Biochemist: A glycine, with no side chain at all, sits just past a helix in our target, the Cys-tRNA(Pro)/Cys-tRNA(Cys) deacylase from Pseudomonadota. The target sequence is: MTPATKALERAGKAYRTIEVDDYQGAARQARLAEQLGVTMDAVFKTLVARLDDVDLAIAVVPIGRDLNLKALAALAGRKKAAMAQADEAQAATGYVLGGISPLGHRRRLPVFADESLRDHAQVFVSAGRRGLELALTPDDLVACSQARLGSLAR

The starting nanobody, numbered sequentially along its chain like the target, is: QVQLQESGGGLVQAGGSLRLSCAKSGRGYVVFAMGWFRQAPGKEREFVAAIFADDGSTNYADSVKGRFTILRDKGMNTAYLQMNSLEPEDTAVYYCAAIMSTVGSKTARLFWGQGTQVTVSS

Structural biologist: Every structure and outcome here is computed, and none comes from an assay. The starting design, our first running best, has no reliable placement on the target.

Biochemist: Take K106->S in the binder's CDR3. Better binder, worse or equivalent?

Structural biologist: Worse, by prediction. Serine gives up lysine's reach and positive charge, but neither version docks convincingly, so I can't point to a lost contact.

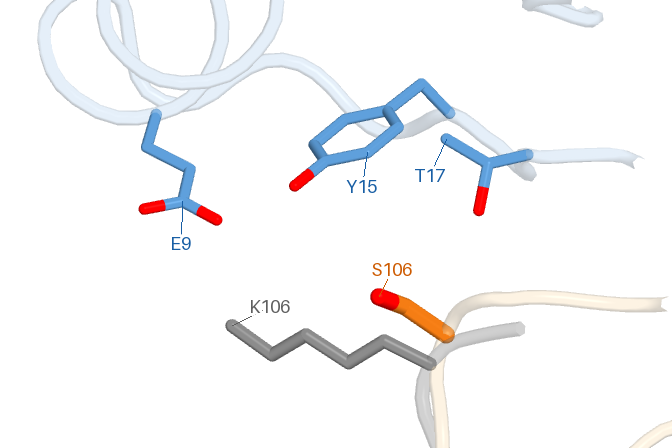
K106->S near target E9, Y15 and T17, with the old side chain gray, the new one orange and target residues blue. In every panel, a dashed line is a polar contact in that particular model; the text counts only contacts that most of the models share.

Biochemist: Is D54->R + G104->N + K106->P favourable?

Structural biologist: It is predicted to be unfavourable. It reverses a CDR2 charge and probably stiffens CDR3, which loses a glycine and gains a proline. The placement stays uncertain, and no single swap can be blamed.

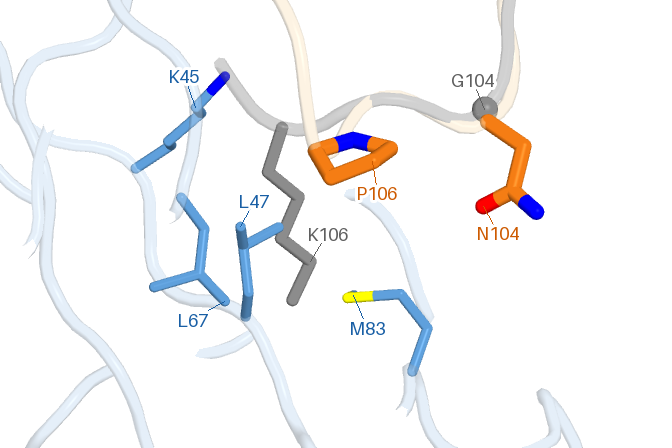
K106->P and G104->N with target K45, L47, L67 and M83, the old binder laid onto the new pose.

Biochemist: Does F52->N + K106->R + L110->Y bind more or less avidly than the running best?

Structural biologist: About equally, in the prediction, so the start stays. Arginine preserves the CDR3 charge, while CDR2 loses a ring and CDR3 gains one. Their effects might cancel, but there is no trustworthy interface to inspect.

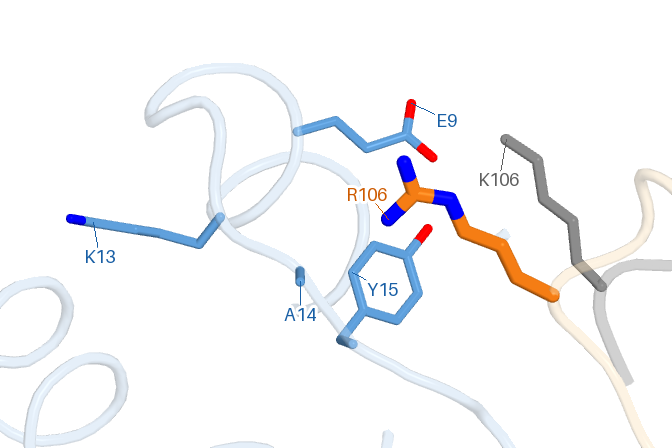
K106->R with target E9, K13, A14 and Y15.

Biochemist: How do you rate N59->Y + I99->V + A108->I?

Structural biologist: As a worse predicted binder. It adds bulk at binder positions 59 in CDR2 and 108 in CDR3, and trims 99. It finds no definite pose, so contacts offer no explanation.

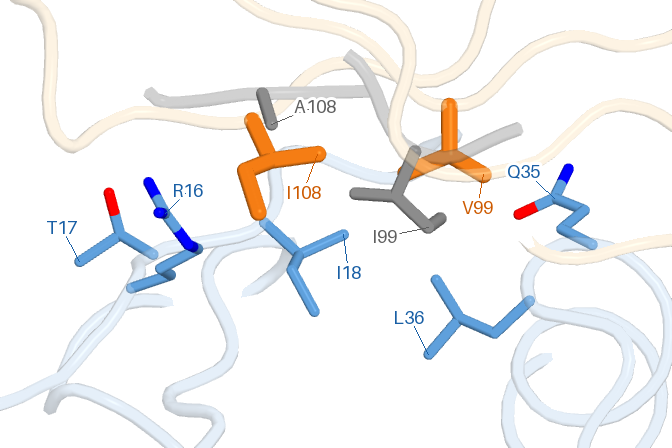
A108->I and I99->V with target R16, T17, I18, Q35 and L36.

Biochemist: Does A108->Q alone help or harm?

Structural biologist: It is expected to harm. Both a greasy and a polar replacement now appear in poorer mutants, so this position may prefer something small. That is tentative, with the docking unresolved.

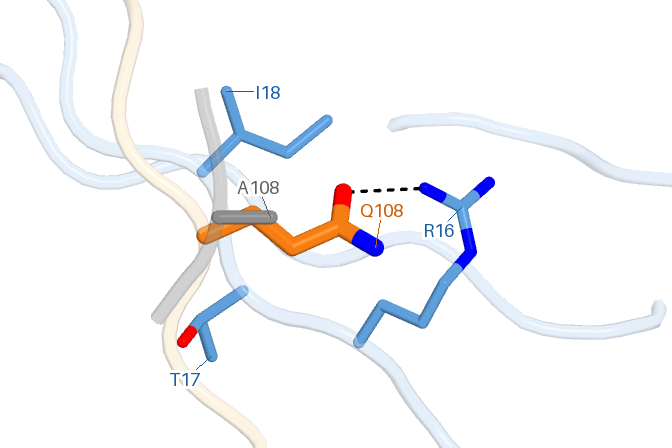
A108->Q with target R16, T17 and I18.

Biochemist: Is binding tighter or looser with F52->E + S57->D + T107->V?

Structural biologist: Looser, as modelled. CDR2 gains acidic groups and CDR3 loses a hydroxyl. Neither design settles on the target, which leaves the cause open.

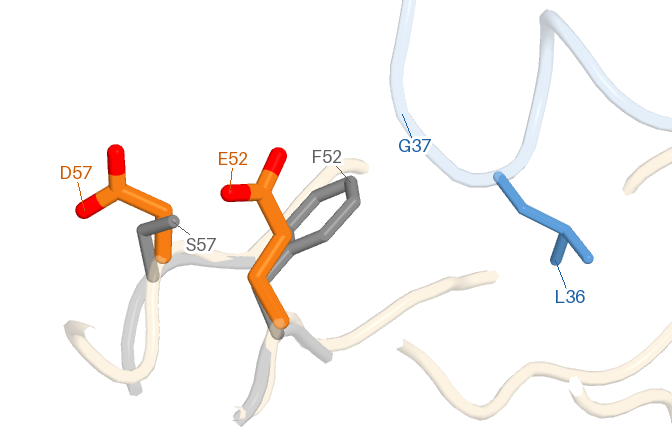
F52->E and S57->D with target L36 and G37, the old binder laid onto the new pose.

Biochemist: Where does K106->I fall: better, worse or level?

Structural biologist: It is computed to be worse, again without a dependable pose. Neither small, polar serine nor hydrophobic isoleucine replaces this lysine, which suggests its charge or length matters.

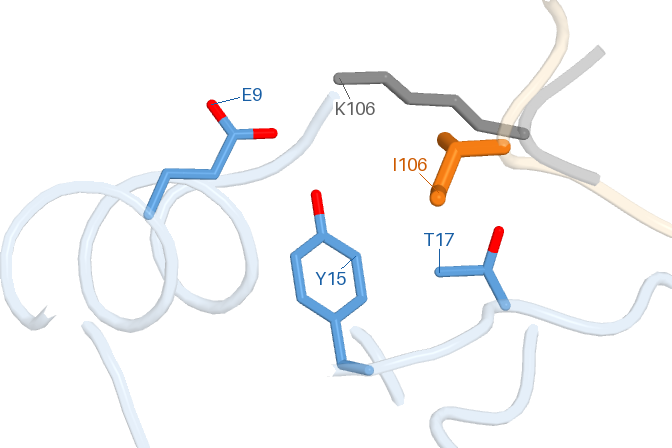
K106->I with target E9, Y15 and T17.

Biochemist: Would you call A50->Y + S101->A a favourable change?

Structural biologist: Yes, the prediction is favourable, and this becomes the running best. A well-defined pose appears. In CDR2, Y50 hydrogen-bonds to the backbone of target Q35 at the end of a helix and rests against target G37, the glycine you mentioned. In CDR3, A101 only grazes target R16. Tyrosine looks the likelier cause, since glycine leaves backbone open to a flat ring, but the swaps arrive together.

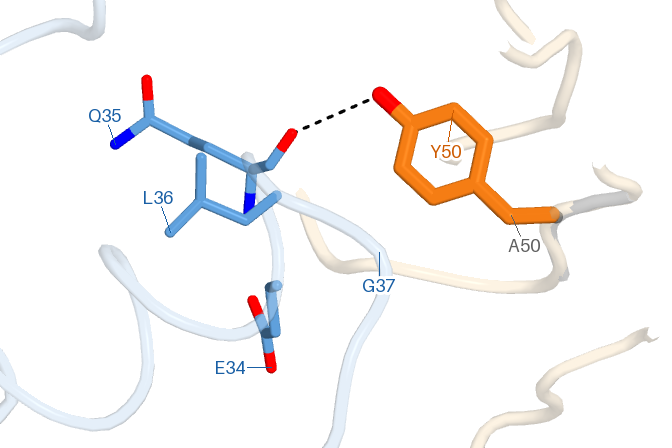
A50->Y with target E34, Q35, L36 and G37, the old binder laid onto the new pose.

Biochemist: More avid or less with F32->L + F52->M + T107->P?

Structural biologist: Far less, by prediction. In the running best, F32 in CDR1 leans on target R16, F52 covers target G37, and T107 hydrogen-bonds to target T17 and touches E19. The mutant removes both rings, puts proline against a target strand and loses its defined pose. Any of these swaps could contribute.

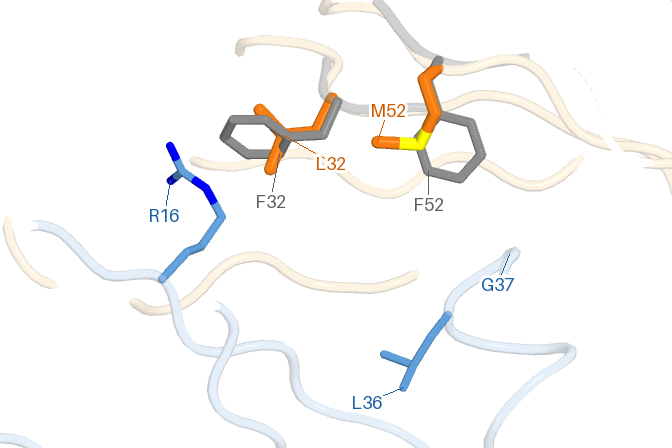
F32->L and F52->M with target R16, L36 and G37, the mutant laid onto the earlier pose.

Biochemist: What is the verdict on L110->H?

Structural biologist: A far worse predicted binder. This CDR3 leucine lies against target Q35, and with histidine the placement becomes unreliable. I infer that the stiff, polar ring suits the spot poorly. The earlier tyrosine here tells us little, since it came with other swaps in an undocked design.

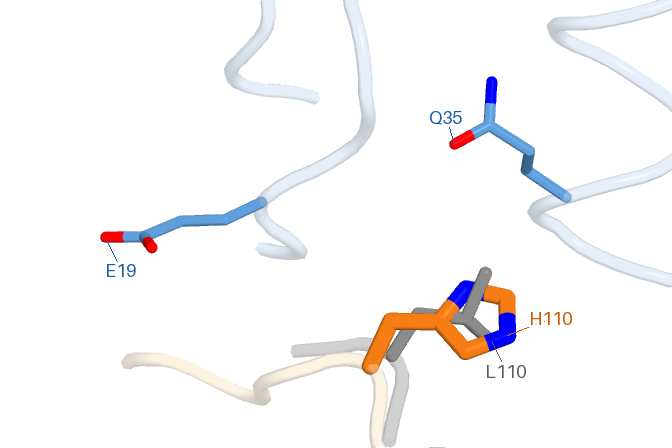
L110->H with target E19 and Q35, the mutant laid onto the earlier pose.

Biochemist: Is K106->V + T107->Y favourable or unfavourable?

Structural biologist: Strongly unfavourable in the model. Binder K106 forms a salt bridge with target E9, lies along Y15 and pairs backbone to backbone with T17. Valine has neither the charge nor the reach, and tyrosine puts a large ring where threonine bonded to target T17. No convincing pose remains. The bridge offers a plausible reason for the earlier lysine results, though here both swaps are suspects.

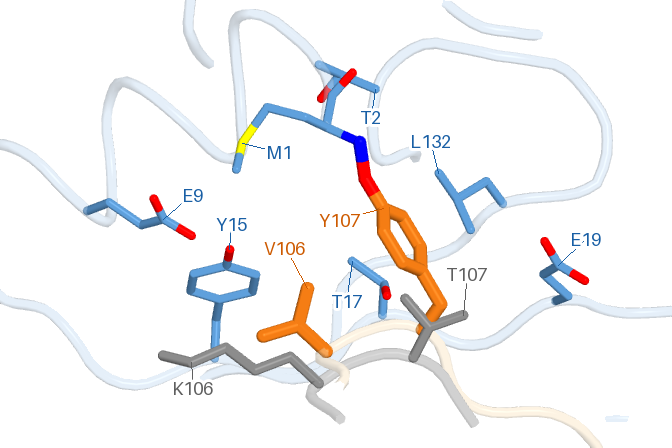
K106->V and T107->Y with target M1, E9, Y15, T17 and E19.

Biochemist: How avidly does Y50->L + F52->D + K106->S bind beside the running best?

Structural biologist: Far less avidly, as computed. It removes both rings over target G37, the hydroxyl that bonds to target Q35 and the charge that pairs with target E9. The docking becomes uncertain, perhaps because CDR2 and CDR3 are undermined at once.

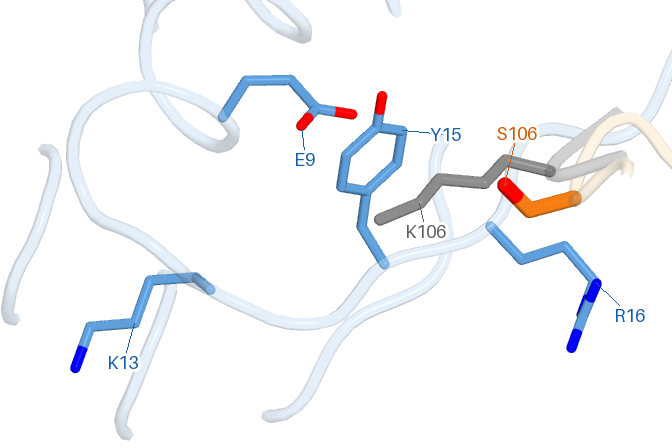
K106->S with target E9, K13, Y15 and R16, the mutant laid onto the earlier pose.

Biochemist: Better, worse or equivalent for A101->I + T107->Q + R109->V?

Structural biologist: Far worse, by prediction, with no settled pose. Binder A101 and R109 only brush target R16 and E19 respectively, while T107 bonds to target T17. Added branching could distort CDR3, or losing arginine beside a glutamate could hurt, but those light contacts don't explain so large a drop.

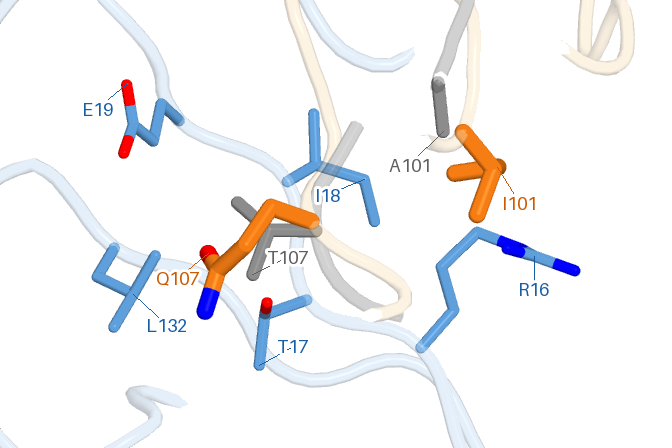
T107->Q and A101->I with target R16, T17, I18 and E19.

Biochemist: Does F32->N + A33->Q + F52->Y help or harm?

Structural biologist: It is predicted to help, and becomes the running best. In CDR1, N32 retains only a faint touch on target R16, but Q33 hydrogen-bonds to the backbone of target L36, where alanine had no consistent contact. Y52 stays against target G37 and adds a bond to its backbone.

Elsewhere, binder I99 meets target I18, L110 pairs backbones with target E19, and framework W112 hydrogen-bonds to target D21. The binder seems to seat more fully, though no one swap can take the credit.

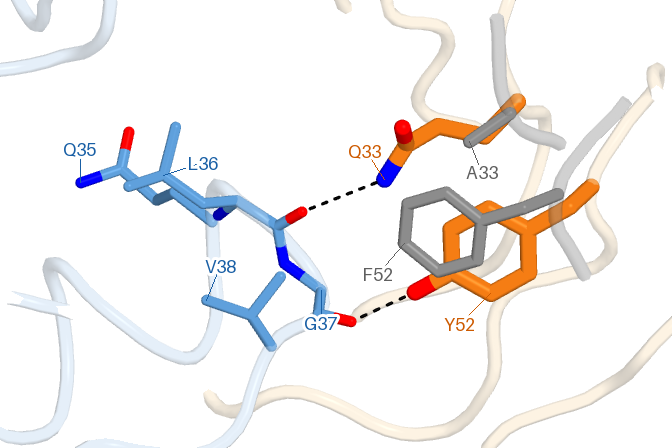
F52->Y and A33->Q with target Q35, L36, G37 and V38.

Biochemist: On this new background, does L110->H bind more or less avidly?

Structural biologist: Far less, the model says. Leucine now nestles against target V20 as well as Q35, alongside its backbone bond to E19. Histidine could in principle make that bond, yet the pose dissolves again, which points to the fit of the side chain.

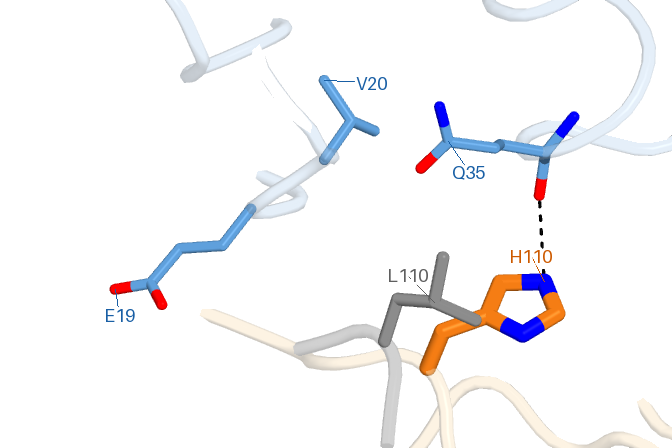
L110->H with target E19, V20 and Q35.

Biochemist: How does the reversion Y52->F rate?

Structural biologist: A far better predicted binder, and the new running best. The ring stays on target G37 and the hydrogen bond to its backbone goes. Contacts alone don't explain the gain. Perhaps the hydroxyl costs more to strip of water or accommodate than its bond repays. It also suggests the earlier gain came from the CDR1 swaps, which both stay.

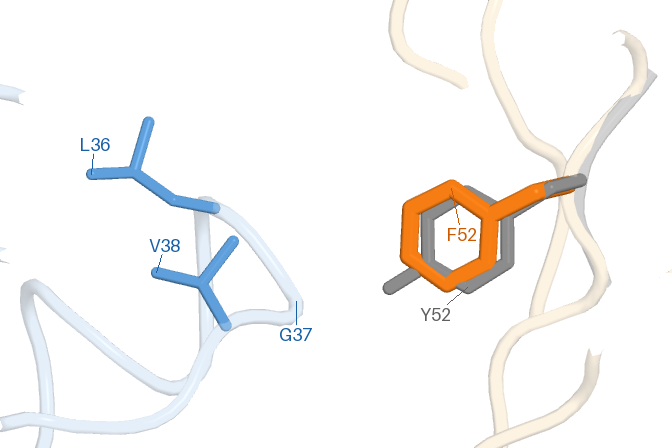
Y52->F with target L36, G37 and V38.

Biochemist: Is T107->K favourable?

Structural biologist: Yes, by prediction, and it is carried forward. Threonine's bond to target T17 and contact with E19 give way to a lysine that just skims target M1 and T17. Binder R109 loses a salt bridge to target E19, while binder A108 comes to rest on target I18. CDR3 may sit better along the strand, but the contacts give no clear reason.

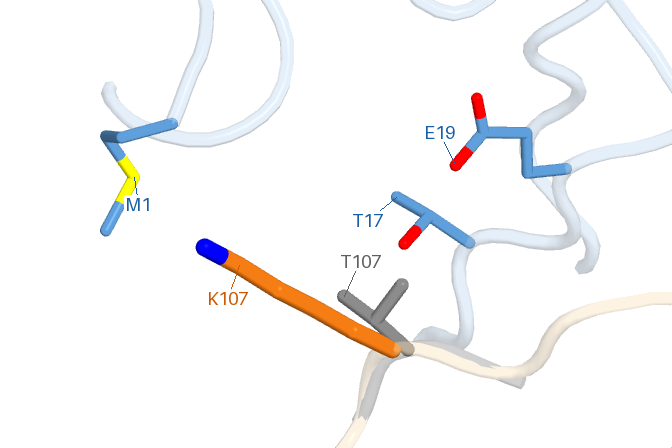
T107->K with target M1, T17 and E19.

Biochemist: Tighter or looser with Y50->F + L110->V?

Structural biologist: Far looser in the prediction, with no reliable placement. Phenylalanine cannot make Y50's hydrogen bond to the backbone of target Q35, and valine has less reach than leucine toward target V20 and Q35. Both swaps look conservative, and either could be responsible.

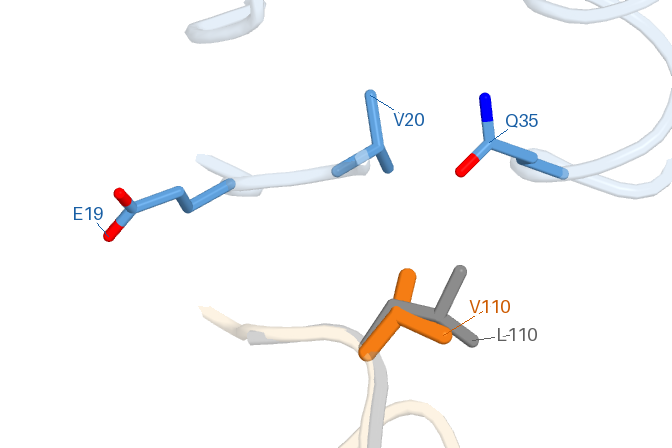
L110->V with target E19, V20 and Q35, the mutant laid onto the earlier pose.

Biochemist: Which design is best overall?

Structural biologist: The one carrying F32->N + A33->Q + A50->Y + S101->A + T107->K. It has a confidently modelled interface and is predicted to bind far better than the start. Its sequence is: QVQLQESGGGLVQAGGSLRLSCAKSGRGYVVNQMGWFRQAPGKEREFVAYIFADDGSTNYADSVKGRFTILRDKGMNTAYLQMNSLEPEDTAVYYCAAIMATVGSKKARLFWGQGTQVTVSS

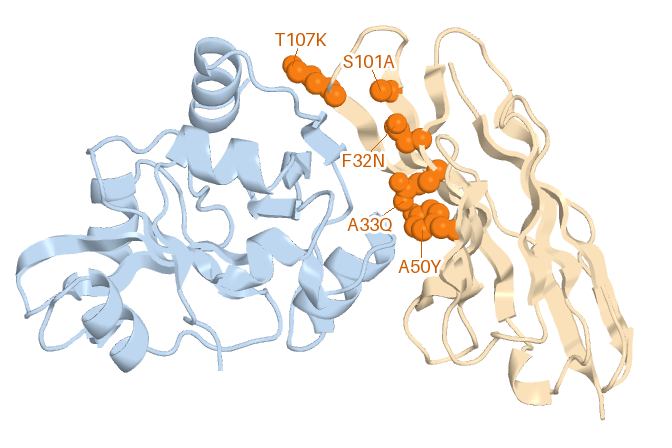
The final complex, target pale blue and binder pale orange, with side chains that differ from the start as orange spheres.

Biochemist: So what does this target want from a binder?

Structural biologist: The predictions favour gripping exposed backbone in two places. Along the target's strand, CDR3 pairs its backbone with T17 and E19 through binder K106, A108 and L110. Position 106 favours a long, positive side chain for target E9, and 110 favours leucine against target V20 and Q35. A small A108 and a hydrophobic I99 meet target I18.

Around the end of the helix, binder Y50, Q33 and N59 hydrogen-bond to the backbone of target Q35, L36 and G37 respectively, while the rings of Y50 and F52 cover the glycine. The framework contributes too, with F37 and F47 against target E34, E44 bridging to target R31, and W112 bonded to target D21.

The predictions argue against short, uncharged residues at binder 106, histidine at 110 and tyrosine at 52, and more tentatively against enlarging 108 or replacing Y50. An extra hydrogen bond is no guarantee: at 52 and 107, the favoured side chain gives one up.